User: The target is the tetrapyrrole biosynthesis glutamyl-tRNA reductase dimerisation domain-containing protein from Candidatus Giovannonibacteria.

Target sequence: MENNKNKLIEFLKIEKLPAKEREEILEKAEKRLNQVLINVIVENISDEDAIKIKKAMDGSDLRNIEEITAEITSKVPGLANKIEIAITEEMARFRTALNG

Starting minibinder: DEEDEDLQFILFIIAVLALMMPPAEAAELRKQVRQIIENDGDEEELEELIEAFIDRQSDMSPEVVVALFVFLFGRRSRRRR

Predicted starting complex, target first:
């Protein structure tokens, strides 16, 4: 738990910043990765399936959100690899913006 | 409302995490998520589950692991404030 957060701080090279500033950077990183993840998934599924996920997300049935998302995303060949690539590229850009 | 949106997003992230692990691990993750939901568990319980399953993955790339921890620690920080 603490070790994993330290790994993240070290990866971003923000260990010398004040704790408040580190938390703000983590929040910004989360928002950027959030958008990247959503975009990759939406670009790789049909509009019909994207609507199904959105409707599940807007509903109150929590089990339905996980079930619908898993069903749709598991049908897409190579999606895990595409997500990995997109996330890796965004993390690299984020580190460069912070330090560069 | 805002707390419902965070829980909904966490469940979305769990579905994505299951893509990145072997089928037996994915099935176990989904089983434990179902149990937490059925027992009226909260987002903190789901976040702890995510972290535990990430720690078990030996073949997951460091960049993906870091990104998943960004999702975990970025959201946890906002909600606790």

Reply: None of these binders has been made or tested, so every structure and binding effect is a prediction.

User: The first mutant changes the binder's F to V at position 12 and E to T at position 51. What happens?

Reply: F12, in helix 1, rests against target L37, I41, M57 and T69, while E51, in helix 3, touches target M1 and hydrogen-bonds to N4. Predicted affinity decreases, so the starting design remains the template, the best so far. V12 reaches only M57, and T51 just grazes M1. Valine probably underfills a hydrophobic patch, though the lost hydrogen bond may also matter.

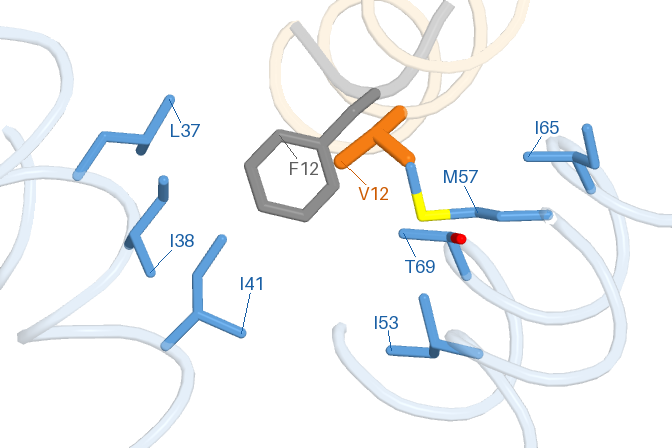
F to V at position 12 near target L37, I41, M57 and T69, with the old side chain gray, the new one orange and the target's residues blue. Each close-up shows one of several predicted models, with close polar atoms joined by dashes; a bond that most other predictions lack is treated as absent in the text.

User: What about Q to K at position 8 and R to H at position 34?

Reply: Q8 hydrogen-bonds to the backbone of target M57 and G59 and lies against M57 and I65. R34, in helix 2, has no lasting contact. The pair is expected to enhance affinity and enters the template. K8 preserves glutamine's contacts, H34 meets target R63 and hydrogen-bonds to E66, and binder E38 gains a salt bridge to R63. Removing an arginine near R63 may ease repulsion, but neither substitution is tried alone.

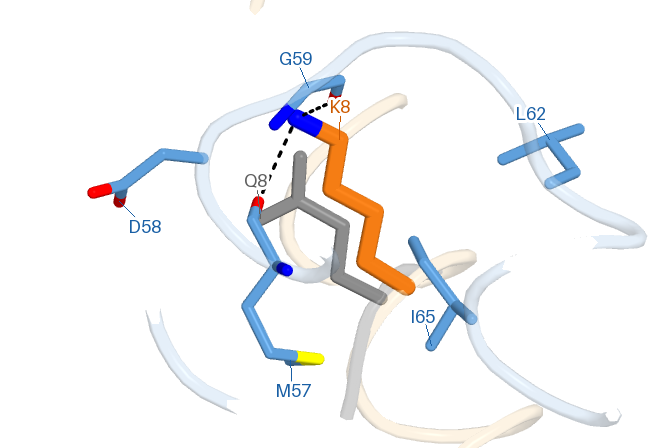
Q to K at position 8, with target M57, G59 and I65.

User: And L to A at position 7 with I to L at position 54?

Reply: L7 touches target L62, and I54, in helix 3, makes no steady target contact. This is a poorer predicted binder, and the template stands. A7 still reaches L62 and L54 stays off the interface, but helix 4 loses contact with target F11, I87 and T88. The local contacts don't explain that distant change.

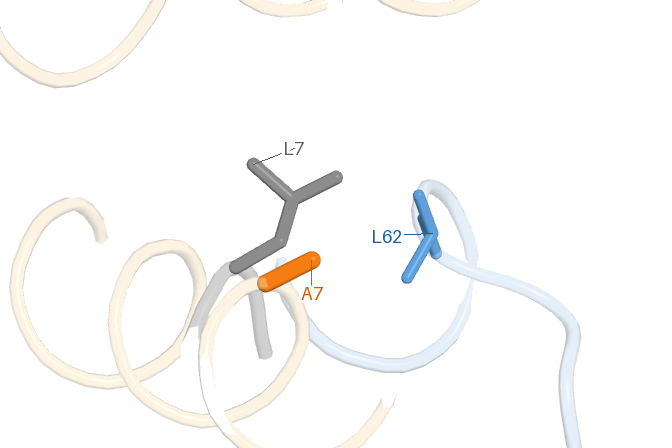
L to A at position 7, beside target L62.

User: How about L to Y at position 7 and E to Q at position 38?

Reply: L7 sits against target L62, and E38 pairs with target R63. Predicted affinity is about the same, so neither is kept. Y7 maintains the L62 contact, while Q38 lets go of R63. Either that salt bridge is dispensable or added packing from helix 1 offsets its loss.

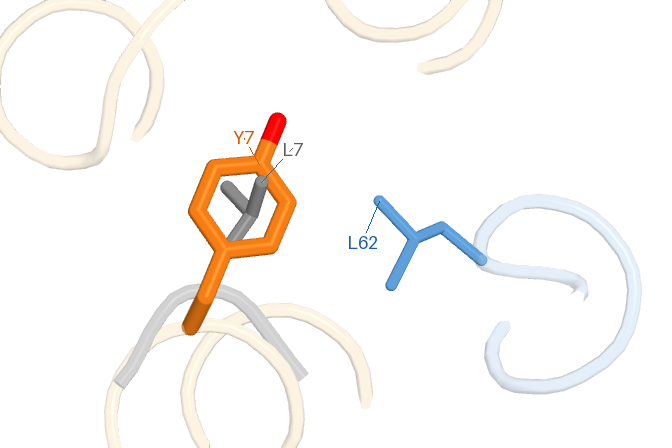
L to Y at position 7, beside target L62.

User: What do F to Q at position 73 and R to K at position 78 do?

Reply: Both lie in helix 4, where F73 covers target M1, N4 and K5, and R78 forms a salt bridge with target E30. Expected affinity hardly moves, and the template is unchanged. Neither new residue holds a steady contact, which suggests this end of the helix contributes little here.

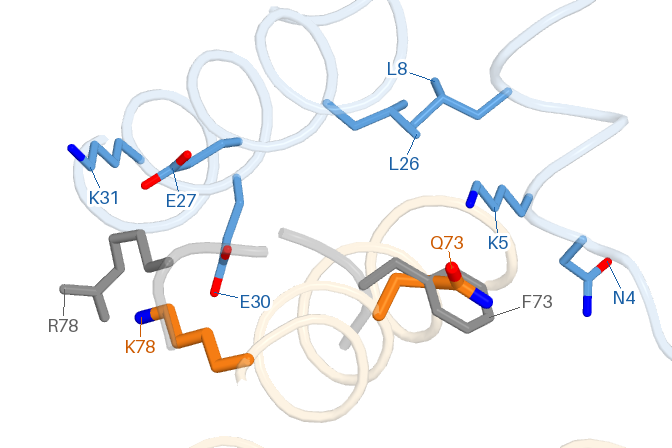
F to Q at position 73 and R to K at position 78, with target N4, K5 and E30.

User: Suppose H goes to Y at position 34 and E to W at position 38?

Reply: H34 touches target R63 and hydrogen-bonds to E66, and E38 pairs with R63. The substitutions are expected to reduce affinity and are dropped. Y34 hydrogen-bonds to E66 and the R63 backbone, but W38 finds no partner, and binder I37 leaves target L62 and R63. Since glutamine at 38 also gives up the salt bridge without a net penalty, crowding by the larger rings is a plausible cause.

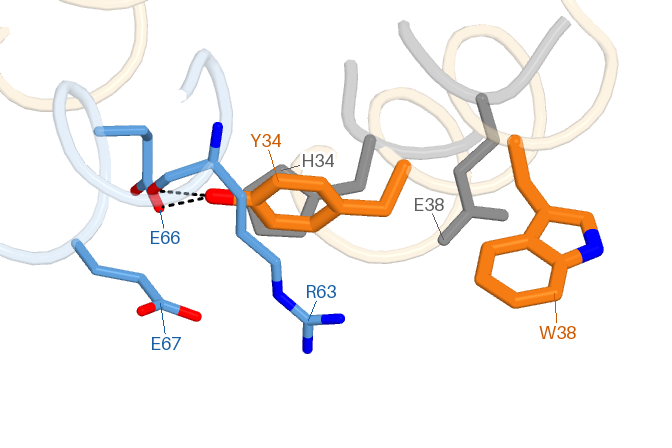
H to Y at position 34 and E to W at position 38, with target R63 and E66.

User: What about H to D at position 34 and D to L at position 55?

Reply: H34 spans target R63 and E66, while D55, in helix 3, hydrogen-bonds to target N4. Predicted affinity decreases, leaving the template as it is. D34 forms a salt bridge with R63 but brings negative charge close to E66, and L55 only brushes N4. Repulsion, the missing hydrogen bond or both could be responsible.

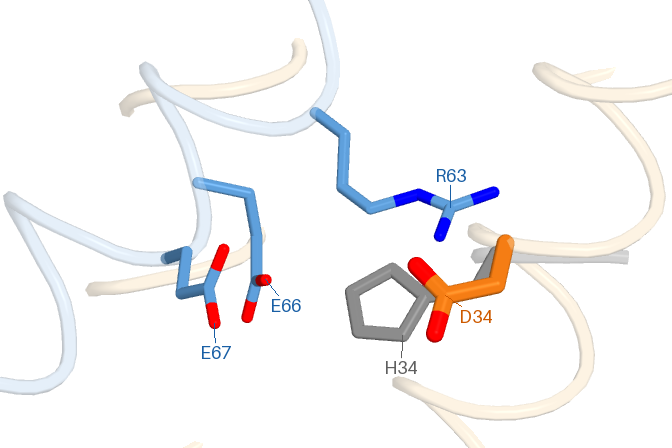
H to D at position 34, with target R63 and E66.

User: And L to F at position 7 with F to L at position 73?

Reply: L7 contacts target L62, and F73 contacts target M1, N4 and K5. The mutant is a comparable predicted binder and is not adopted. F7 retains L62, and L73 retains M1 and K5. Both positions seem to tolerate either hydrophobic shape.

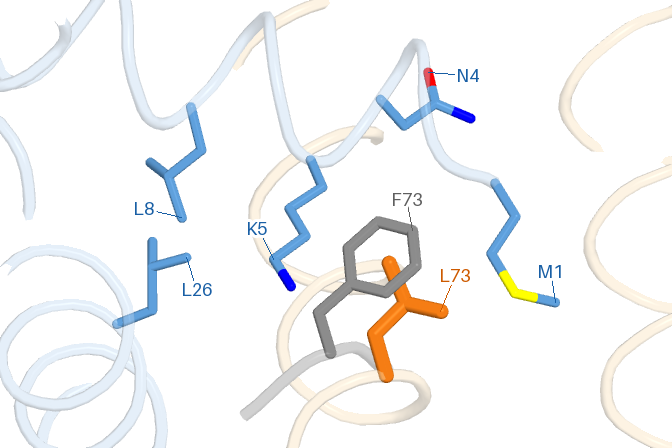
F to L at position 73, with target M1, N4 and K5.

User: How do K to R at position 8 and A to R at position 15 fare?

Reply: K8 bonds to the backbone of target M57 and G59, and A15, also in helix 1, lies against target T69 and A70. Predicted affinity holds level, so the template stays. R8 reproduces lysine's contacts. R15 adds a hydrogen bond to target T73, but binder L19 loses T73 and S74, so one contact may simply replace others.

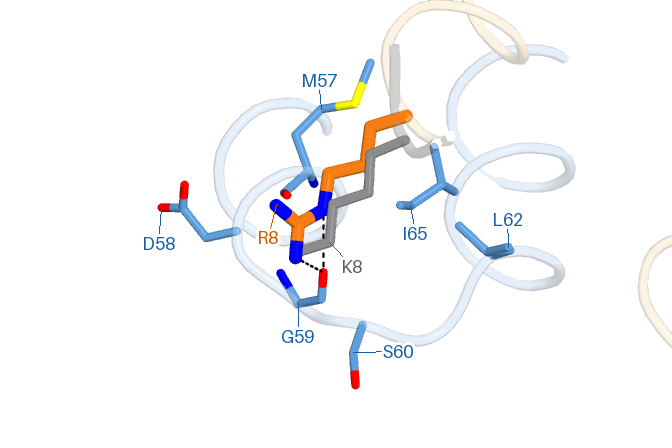
K to R at position 8, with target M57, G59 and I65.

User: What about V to M at position 66 and V to I at position 70?

Reply: In helix 4, V66 touches target L8 and F11, and V70 touches target L8, A29, E30 and L33. This is a better predicted binder and becomes the template. Both keep those contacts, with M66 extending to target K7 and I70 to target M91. The longer side chains probably fill this largely hydrophobic surface more fully, though their contributions can't be separated.

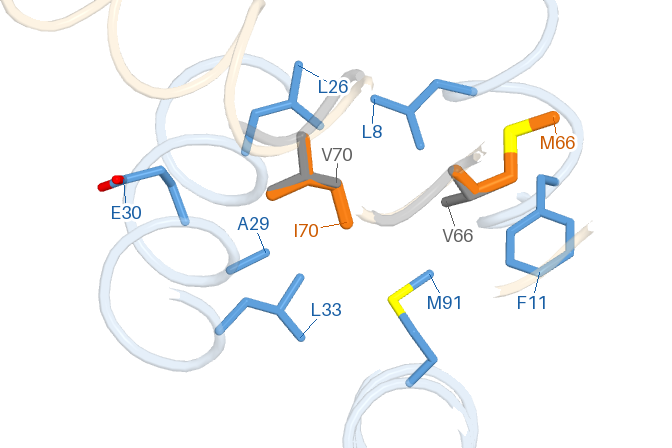
V to M at position 66 and V to I at position 70, with target L8, F11, L33 and M91.

User: And E to G at position 63 with V to N at position 64?

Reply: Near the start of helix 4, E63 leans on target T88 and V64 on target E84. Predicted affinity decreases, and neither is carried forward. G63 makes no steady contact, and N64 scarcely reaches E84. Besides the lost packing, glycine and asparagine are weak helix formers and may loosen this turn.

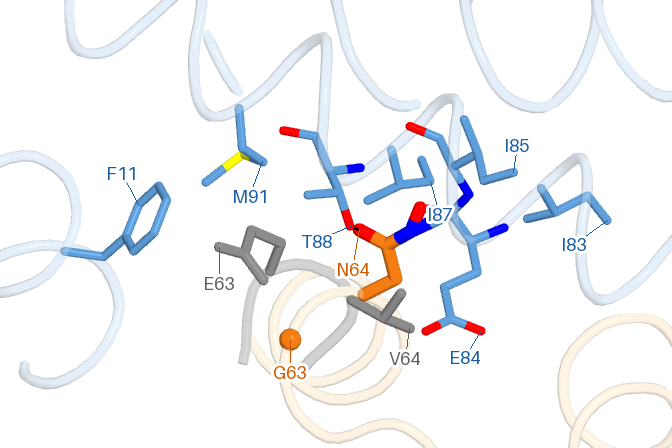
E to G at position 63 and V to N at position 64, with target E84 and T88.

User: What follows from L to Y at position 11 and E to L at position 51?

Reply: L11, in helix 1, contacts target L62 and I65, while E51 hydrogen-bonds to target N4 and the M1 backbone. The pair is expected to reduce affinity, so the template holds. Y11 adds contact with target E66, but L51 only rests against M1. As with threonine, losing glutamate's hydrogen bonding may hurt, although tyrosine could also be shifting helix 1.

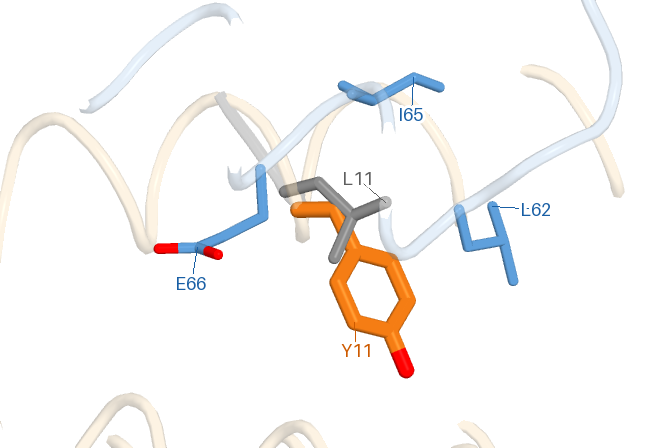
L to Y at position 11, with target L62, I65 and E66.

User: How about M to F at position 66 and F to H at position 69?

Reply: M66 lies against target K7, L8 and F11, and F69, a turn along helix 4, against target N4 and L8. The result is a poorer predicted binder and is set aside. F66 keeps methionine's partners, while H69 hydrogen-bonds to N4 but loses L8. Farther along, the helix loses contacts with target E27 and E30, perhaps because the rigid ring at 66 tilts it.

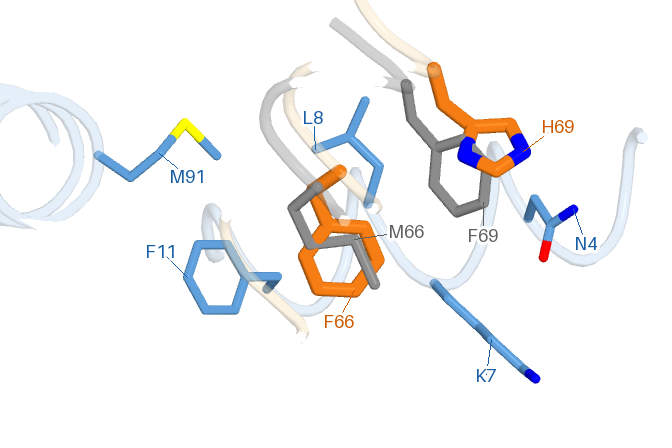
M to F at position 66 and F to H at position 69, with target N4, K7, L8 and F11.

User: And A to N at position 15 with S to K at position 77?

Reply: A15 touches target T69, while S77, late in helix 4, hydrogen-bonds to target E23 and touches E27. No real change in affinity is predicted, and the template stays. N15 adds a hydrogen bond to the backbone of target A70, but K77 has no steady partner. The effects may cancel, or both may be minor.

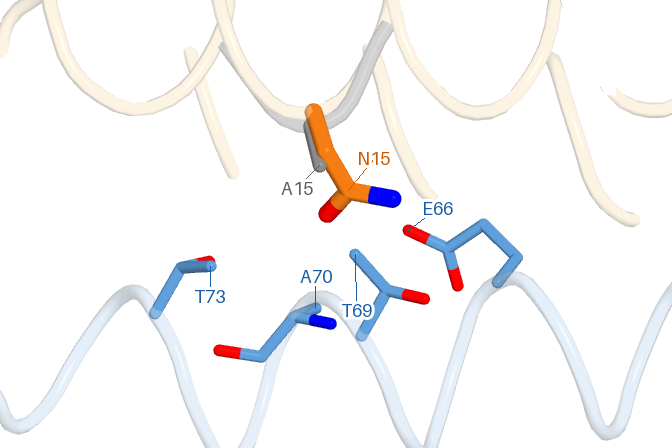
A to N at position 15, with target T69 and A70.

User: What about E to D at position 38 and F to R at position 69?

Reply: E38 pairs with target R63, and F69 rests on target N4 and L8. Predicted affinity decreases, so the template is retained. D38 keeps the salt bridge. R69 hydrogen-bonds to N4 and touches L8, but sits near the positive K7 of the target. Repulsion is possible, though the contacts don't establish which substitution is responsible.

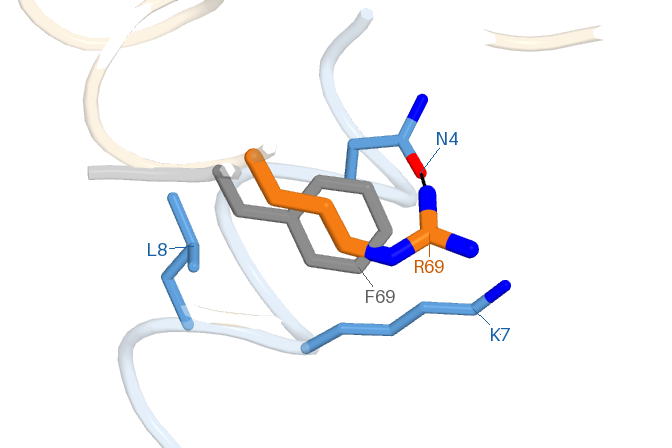
F to R at position 69, with target N4, K7 and L8.

User: And F to R at position 69 with G to V at position 74?

Reply: F69 again starts on target N4 and L8, while G74, in helix 4, only skims target L26, E27 and E30. Predicted affinity increases, and both join the template. V74 now sits firmly against those residues. R69 hydrogen-bonds to N4 through both side chain and backbone and packs along K7 and L8, despite the like charge. Because R69 appears in both a gain and a loss, its partner evidently matters, and valine plausibly fills a gap left by glycine.

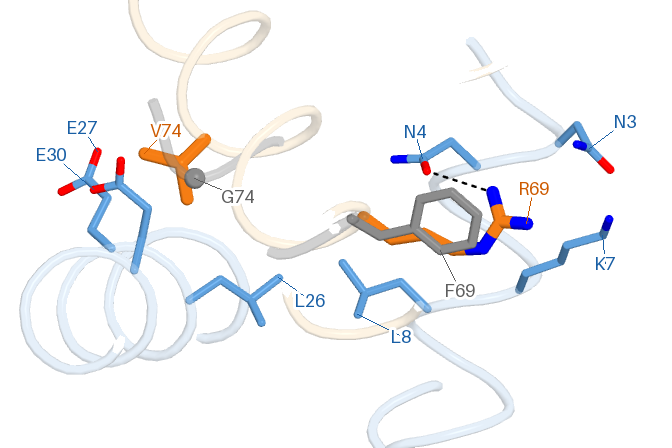
F to R at position 69 and G to V at position 74, with target N4, K7, L26, E27 and E30.

User: What do I to T at position 70 and R to D at position 76 do?

Reply: I70 nestles among target L8, L26, A29, E30 and M91, and R76, later in helix 4, touches target M1. This is a far poorer predicted binder, and both are discarded. T70 keeps only A29 and E30, and D76 has no steady contact. A smaller, polar residue in a hydrophobic pocket is the likeliest cause, although the charge reversal at 76 may contribute.

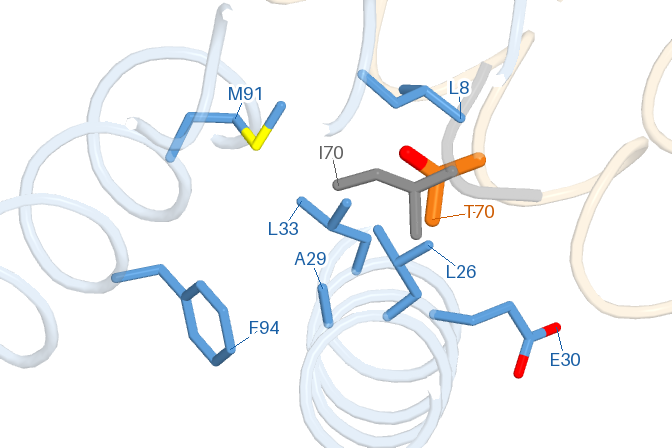
I to T at position 70, with target L8, L26, A29, E30 and M91.

User: Which design is best overall?

Reply: The current template, carrying K8, H34, M66, R69, I70 and V74, is a far better predicted binder than the starting design, with a confidently modelled interface.

Its sequence: DEEDEDLKFILFIIAVLALMMPPAEAAELRKQVHQIIENDGDEEELEELIEAFIDRQSDMSPEVVMALRIFLFVRRSRRRR

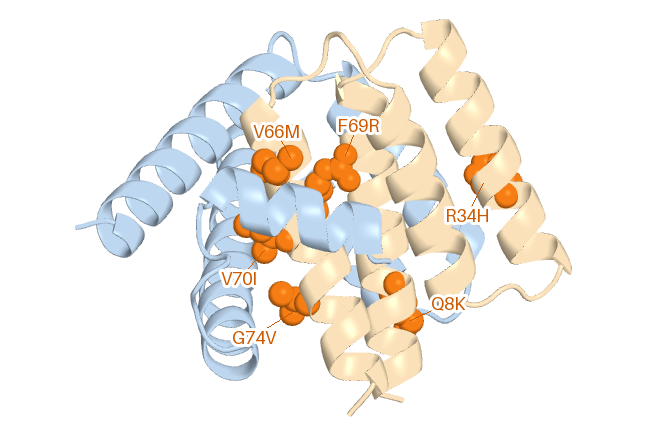
The final complex, with the target pale blue, the binder pale orange and the side chains that differ from the start as orange spheres.

User: What does this target want from a binder?

Reply: The predictions favor well-fitted hydrophobic side chains on helices 1 and 4, though every substitution is judged as part of a pair. Binder F12 supplies a large ring for target I41 and M57. Flexible M66 suits target L8 and F11, I70 fills the pocket around target L8, L26 and M91, and V74 covers target L26.

Around these, they favor lysine or arginine at binder position 8 for the backbone of target M57 and G59, and histidine at 34 between target R63 and E66. Acidic residues at 51 and 55 appear to suit the target's N-terminal end, while arginine at 69 is favored only alongside V74. Positions 15, 73, 77 and 78 look tolerant, as does 7 if it stays large.

They argue against shrinking 12, making 70 small and polar, placing weak helix formers at 63 and 64, putting an acid at 34, or introducing bulky rings at 34 and 38 together.